Engineer: How does an antibody grip helices where leucines lie among charged and hydroxyl-bearing side chains? That is the problem posed by this SiaC family regulatory phosphoprotein domain-containing protein from Crocinitomicaceae.

The target is: MSVNIEASIKTPAINMSETDGSISIKGISIPEDPHEFYGPLIQAISEYKTTPAERTALNLHLEYFNTSSTLIIRNLIKELHGIKTKTELVVNWFFESDDEDMKEAGEEFALLFADIKFNVTPVDSFA

The starting Fv is: VH: QVQLVQSGAEVKKPGSSVKVSCKASGGTFSNYAISWVRQAPGQGLEWMGGINLISGTTNYAQKFQGRVTITADESTSTAYMELSSLRSEDTAVYYCARSLNGDYDPDTSLGVWGQGTLVTVSS VL: AIRMTQSPSSVSASVGDRVTITCRASQGILSFLAWYQQKPGRAPKLLISTADELHSGVPSRFSGGGSGRGFTLTISSLQLEDFATYYCQQFAESPLTFGQGTKVEIK

Modelled complex:
């Protein structure tokens, strides 16, 4: 039910708590097989959607991601969008203050999902 | 290799319906989305809708909403598209197309295409 | 719906030429763009997914680029089998939409 994956050089840390309704993806996403890597998270979200917590937060601290990860991220947000009437959904896109490309990516994702709460928020650095 | 084999050409009268089948062979049926795309003679490509093969959730272009129904039967590895209230401007080649492996959401790129089914609507 | 505009509508080229086709979206679509090749009487064939990812079995002379609103398909050295119509397609949001096509013709 919960998902806890440690970061590697090519893959982000993933932490999901169904009871807290929190999902965190942090680090670099350039997996060799993105469907294999994200599979456990995709499955956990599918199960979570049937009885979601009162509040749901997707927190993204991505330093870099490749184009195949872009589709996975869009699809994760889309799955959660599908339950926005059952839960108070927020997406928090964090970017390091000097990372203009990541800021722009967050703003473009926000436009695709204009009917959910989507925050694009600078931070000094990811810890 | 995965192949998508569609049902044969059809000639229909205005106001009728058509149901086109799309059978997937070679590979796991449910790891994908199926989309339906049409092409009128001498024209470009037009997406009609798609289906998530795991959840059965469908997504339709607004232009076809209310006239198109997309379904799938996992036991036969076959997807279907039914278009009702046919008009002469519905004359087109209808393609089914399958996503890349693991892309379940129908809003995706289309890796494998069927051979197409010509539907002619004539009075 | 997101409009996709291709340019040019057609191009006359010779074998060995470098051909670039442009696709522009009416709004930002990140990298959610695919390129297809279609020959007369045949189904489309996927060339490139997610803007720049070459599909399996597609020759390396094809490449894609761009993000946001502007995208390109490049054929670095045109071959006889490359004379076809090319379509871009956005898959950022429903309805999925195609560009109007670019016909690459022999000069």

Analyst: Every structure and binding effect here is computed, and none is measured. Numbering runs sequentially along each chain. Antibody residues carry VH or VL, and all others belong to the target.

Engineer: What comes of valine in place of VL Gly28, with arginine in place of VL Phe91?

Analyst: Predicted binding is greatly reduced. VL Gly28 only grazes target Leu112, but VL Phe91, in CDR-L3, rests on Leu71 and hydrogen-bonds through its backbone to Arg74. The mutant has no reliable pose. Arginine may sacrifice nonpolar packing and repel Arg74, though the edits cannot be judged separately.

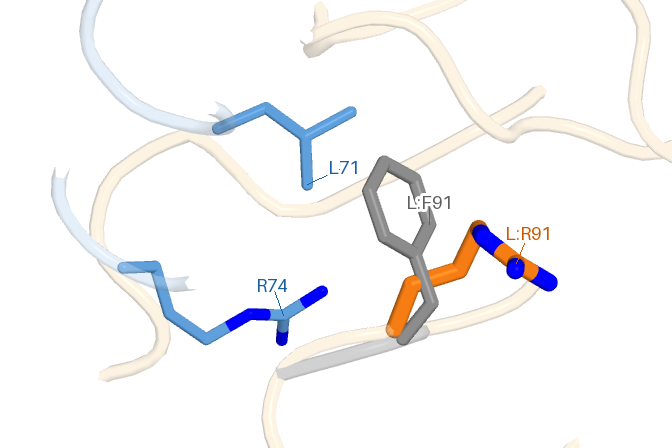
Arginine in place of VL Phe91 is overlaid on the earlier pose near Leu71 and Arg74, with the old side chain gray, the new orange and target residues blue. Dashes in these pictures mark polar contacts in a single prediction; only those that persist from model to model count as bonds in the text.

Engineer: And lysine in place of VH Asp107?

Analyst: That is predicted to be very damaging. This CDR-H3 aspartate forms a salt bridge with target Lys78 and a backbone hydrogen bond to Arg74. The mutant cannot be placed with confidence, plausibly because a positive charge now faces positive neighbours.

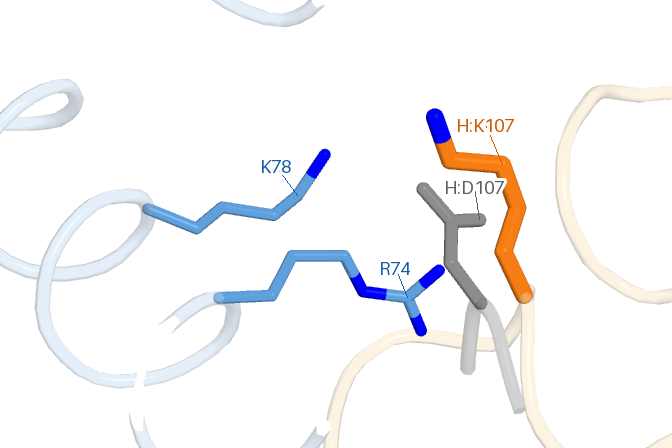
Lysine in place of VH Asp107 appears with target Arg74 and Lys78.

Engineer: What about glutamine in place of VH Asp105?

Analyst: It is expected to hurt. Glutamine still lies against target Lys78, but trades the salt bridge for a hydrogen bond to Glu79. Hydrogen bonds elsewhere to His35, Glu108 and Thr67 also disappear. A neutral amide seems a poor substitute for the charge pair.

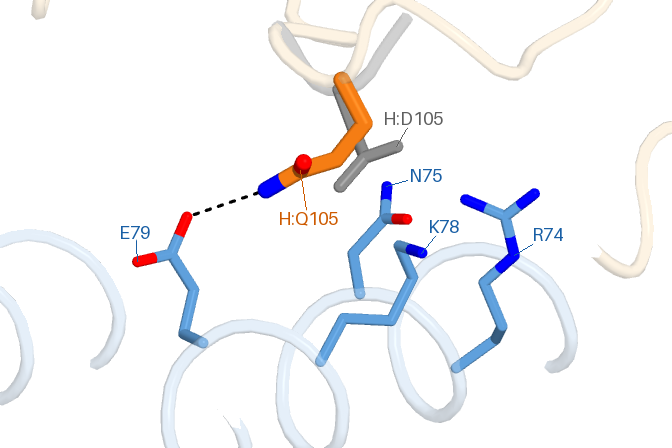
Glutamine in place of VH Asp105 is drawn with target Arg74, Asn75, Lys78 and Glu79.

Engineer: How does asparagine in place of VL Glu53 fare?

Analyst: Predicted binding is improved, and this mutant becomes the incumbent. The CDR-L2 glutamate hydrogen-bonds to target Thr67 and the Ser68 backbone, whereas asparagine only brushes them. However, VL Thr50 gains a backbone hydrogen bond to Thr67 and contact with Leu71, and VL Asp52 settles against Thr67, although VH Gly102 loses its bond to His35. The shorter, neutral side chain may let its neighbours sit closer.

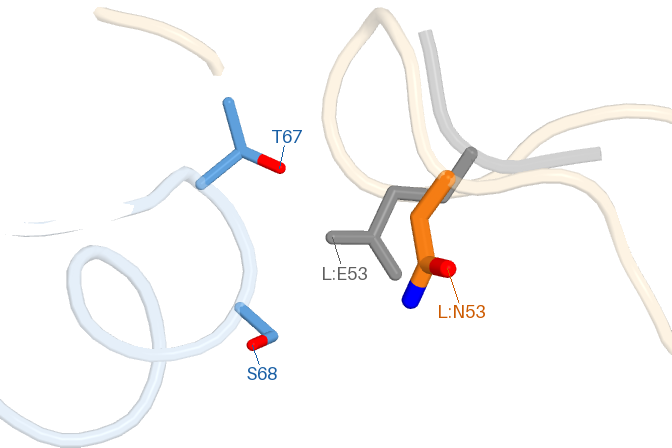
Asparagine in place of VL Glu53 appears beside target Thr67 and Ser68.

Engineer: What of isoleucine in place of VL Gly28, with leucine in place of VL Phe32?

Analyst: The pair is predicted to strengthen binding greatly, and both edits carry forward. In CDR-L1, isoleucine leans on target Glu108, which glycine hardly reaches. Leucine keeps the ring's contacts with Thr70, Leu71 and Arg74 but gives up Phe109 and Leu112. VL Leu30 picks up Thr70 and Leu112 while losing Ala105 and its backbone bond to Glu108. The loop may fit better this way, but neither edit earns the credit alone.

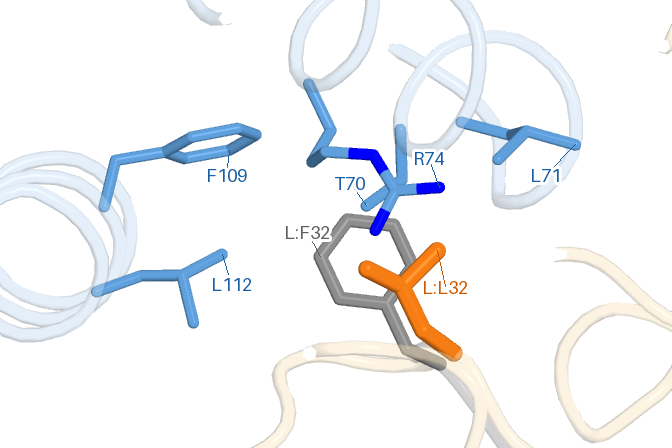
Leucine in place of VL Phe32 is shown with target Thr70, Leu71, Arg74, Phe109 and Leu112.

Engineer: Suppose leucine goes in place of VL Ser31, and aspartate in place of VL Ala92?

Analyst: By the model, that mutant is far less likely to bind. In the incumbent, the serine touches target Thr67 and hydrogen-bonds to Thr70, while the alanine's backbone bonds to Arg74. No dependable pose emerges afterwards. Losing the hydroxyl could be costly, as could putting a charge near Leu112.

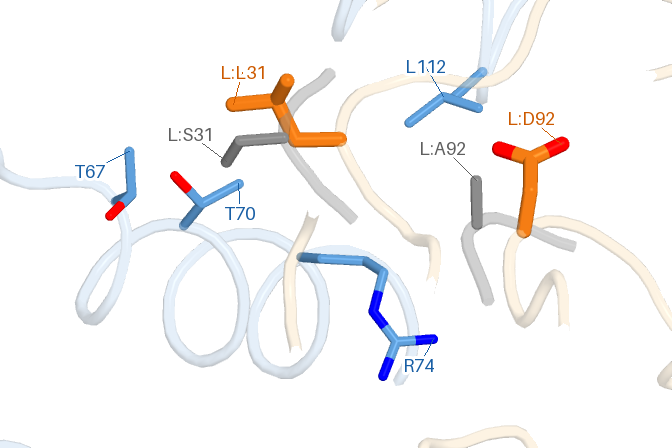
Leucine in place of VL Ser31 and aspartate in place of VL Ala92 appear with target Thr67, Thr70, Arg74 and Leu112.

Engineer: And tyrosine in place of VH Asp105, with aspartate in place of VL Phe91?

Analyst: Predicted binding is sharply reduced. Tyrosine contacts target Asn75 and Lys78 and hydrogen-bonds to Glu79, but cannot keep the salt bridge. The new aspartate retains the backbone bond to Arg74 without covering Leu71, and VL Ala92 loses its own bond to Arg74. VH Asp107 gains a salt bridge to Arg74, apparently too little compensation.

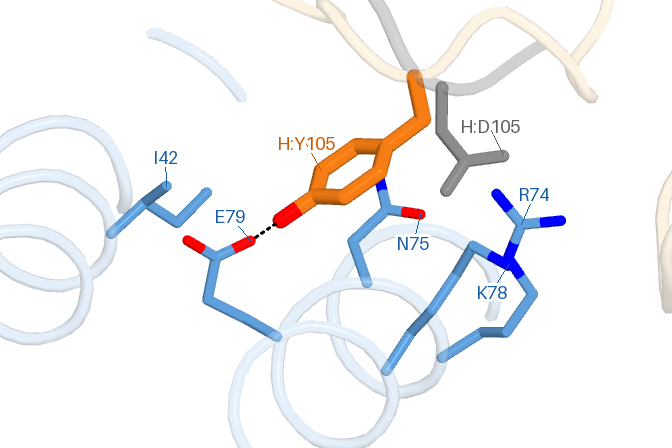
Tyrosine in place of VH Asp105 is drawn with target Ile42, Arg74, Asn75, Lys78 and Glu79.

Engineer: What does histidine in place of VL Leu30 do?

Analyst: It is expected to hurt badly. Leucine nestles against target Thr70, Glu108, Phe109 and Leu112. Histidine keeps all but Leu112, and VL Asn53 loses a hydrogen bond it makes to Thr67 in the incumbent. A flat, polar ring probably suits this largely nonpolar patch less well.

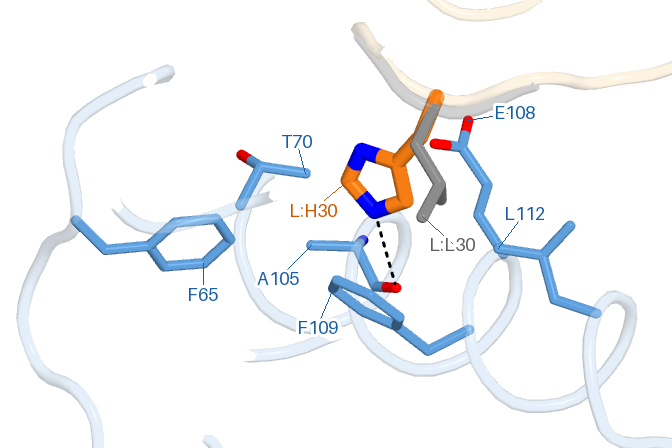
Histidine in place of VL Leu30 appears with target Phe65, Thr70, Ala105, Glu108, Phe109 and Leu112.

Engineer: How about glutamine in place of VH Asp107, plus tyrosine in place of VL Leu30?

Analyst: Together they are predicted to weaken binding severely. They remove the charge that pairs with target Lys78 and enlarge the side chain against Phe109 and Leu112. Either could be responsible, and there is no trustworthy pose to consult.

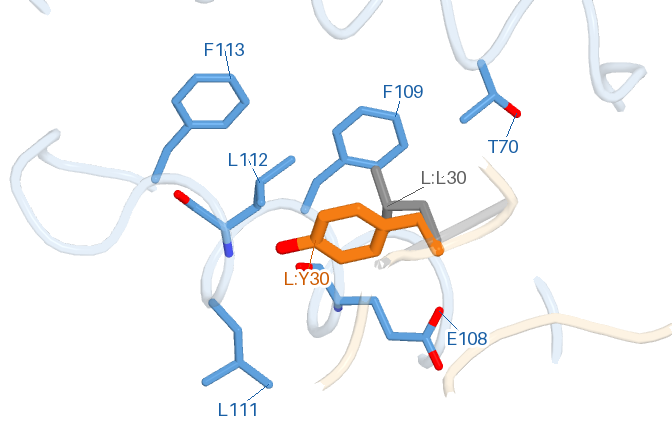
Tyrosine in place of VL Leu30 is overlaid on the earlier pose near target Thr70, Glu108, Phe109 and Leu112.

Engineer: And glycine in place of VL Ile28, with leucine in place of VL Glu93?

Analyst: This is predicted to be advantageous, and the mutant becomes the incumbent. Leucine lies against target Leu112, which glutamate scarcely meets, and VL Ala92 joins it. Glycine gives up the packing on Glu108, while VL Leu30 releases Leu112 and recovers Ala105 and its backbone bond to Glu108. Nonpolar cover from CDR-L3 may explain the gain, though neither edit is isolated. The isoleucine looks dispensable in this setting.

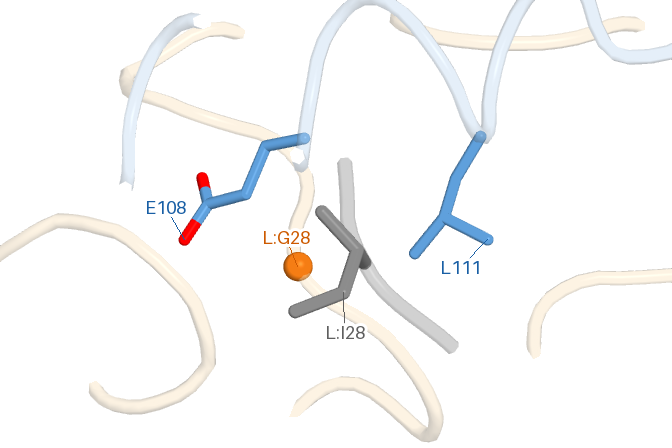
Glycine in place of VL Ile28 is shown beside target Glu108 and Leu111.

Engineer: What about leucine in place of VL Gln27, with tyrosine in place of VL Leu30?

Analyst: The model makes this mutant much less likely to bind. The new leucine, like the glutamine, only skims target Leu112. Tyrosine reaches Phe65 and keeps the backbone bond to Glu108 but no longer packs against that residue, and VL Ser31 slips off Thr67. The ring may be too bulky, although these modest changes hardly explain so large a loss.

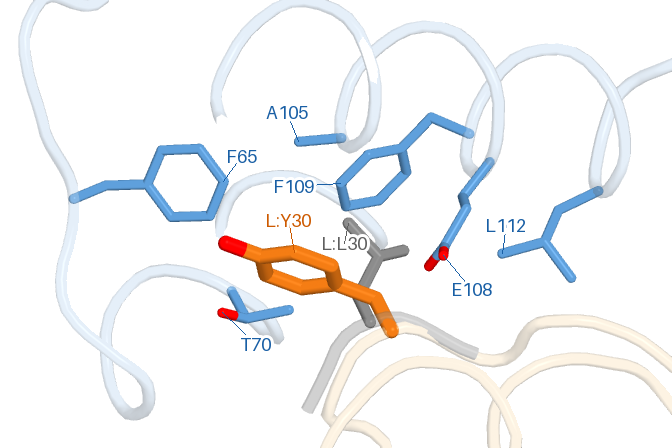
Tyrosine in place of VL Leu30 appears with target Phe65, Thr70, Ala105, Glu108, Phe109 and Leu112.

Engineer: And leucine in place of VL Gln27, with asparagine in place of VL Gly28?

Analyst: That pair is predicted to be highly damaging. Leucine finds no lasting contact. Asparagine presses on target Glu108 and hydrogen-bonds to it, but VL Leu30 loses its own bond there and its contact with Ala105, while VL Ala92 leaves Leu112. VL Leu30 shifts similarly in the favourable mutant containing VL Ile28, so that alone is no explanation. Losing VL Gln27 could matter in both mutants that replace it.

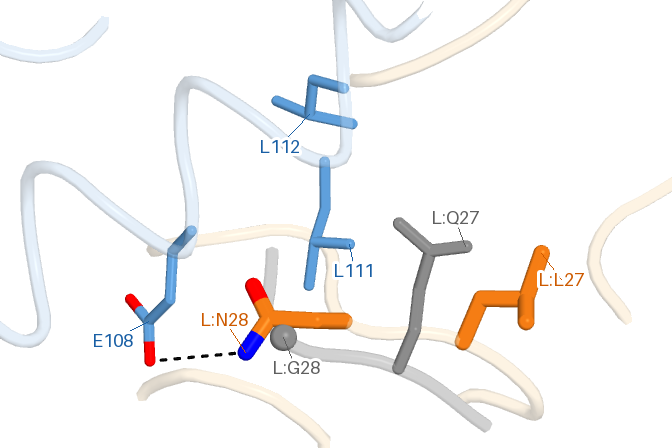
Asparagine in place of VL Gly28 and leucine in place of VL Gln27 are drawn with target Glu108, Leu111 and Leu112.

Engineer: What follows from glycine in place of VH Asp105 and tyrosine in place of VL Asp52?

Analyst: Predicted binding is reduced by a wide margin. Glycine relieves a like-charge approach to target Glu79 but forfeits the Lys78 salt bridge. Tyrosine hardly touches Thr67, where aspartate both packs and hydrogen-bonds, and VL Ser31 loses its hold on Thr67 and Thr70. Both regions probably contribute.

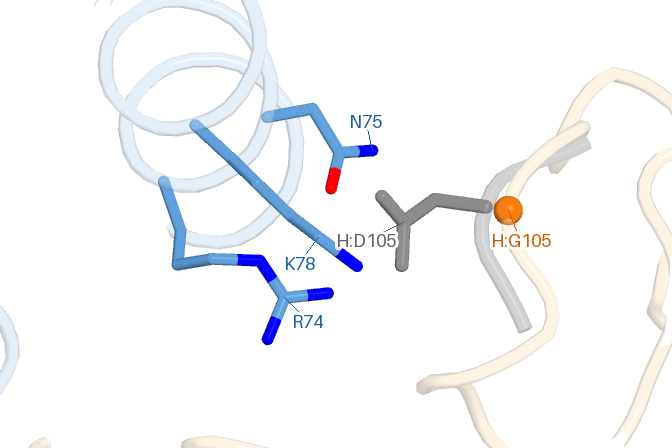
Glycine in place of VH Asp105 appears with target Arg74, Asn75 and Lys78.

Engineer: And tyrosine in place of both VH Gly102 and VL Ala92?

Analyst: They are predicted to weaken binding. The VH tyrosine rests on target His35, which glycine merely grazes. The VL tyrosine stays against Leu112 and hydrogen-bonds to the backbones of Glu108 and Leu112, but alanine's backbone bond to Arg74 is gone. That loss may outweigh the additions, though the contacts do not settle it.

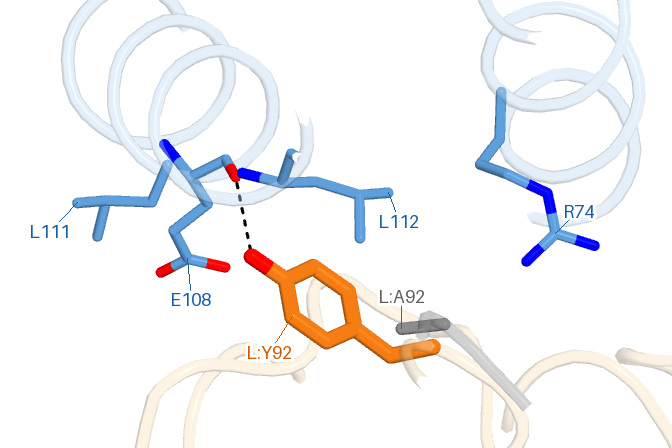
Tyrosine in place of VL Ala92 is shown with target Arg74, Glu108, Leu111 and Leu112.

Engineer: Which design comes out best overall?

Analyst: The incumbent, with leucine in place of VL Phe32, asparagine in place of VL Glu53 and leucine in place of VL Glu93. Its predicted binding is greatly improved over the start, and its interface is modelled with confidence.

Its sequence is: VH: QVQLVQSGAEVKKPGSSVKVSCKASGGTFSNYAISWVRQAPGQGLEWMGGINLISGTTNYAQKFQGRVTITADESTSTAYMELSSLRSEDTAVYYCARSLNGDYDPDTSLGVWGQGTLVTVSS VL: AIRMTQSPSSVSASVGDRVTITCRASQGILSLLAWYQQKPGRAPKLLISTADNLHSGVPSRFSGGGSGRGFTLTISSLQLEDFATYYCQQFALSPLTFGQGTKVEIK

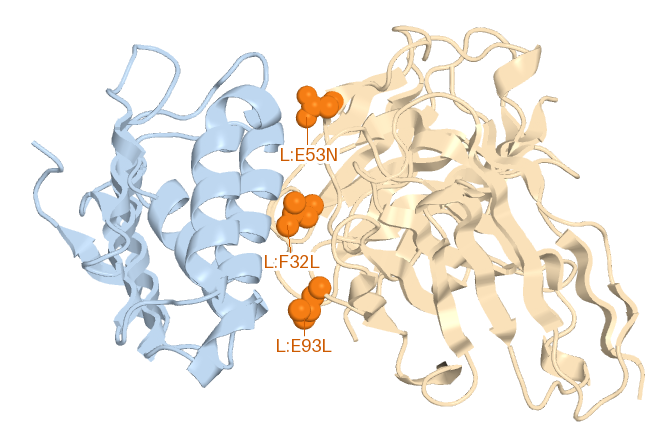
The whole final complex shows the target pale blue, the binder pale orange and side chains differing from the start as orange spheres.

Engineer: So what does this target want from a binder?

Analyst: The predictions favour acidic side chains at VH 105 and 107, facing target Lys78, with VH Asp103 hydrogen-bonding to His35. They favour leucines at VL 30, 32 and 93 and phenylalanine at VL 91, together covering Leu71, Phe109 and Leu112, while the backbones of VL Phe91 and VL Ala92 hold Arg74. Around Thr67 and Thr70, they prefer compact polar residues: VL Ser31, VL Thr50, VL Asp52 and VL Asn53.

They disfavour removing or reversing the charges facing Lys78, putting histidine or tyrosine at VL 30, placing charge at VL 91, and adding bulk at VL 31, 52 or 92, though much of that rests on paired edits. Extra contacts are not expected to help reliably when they displace existing ones.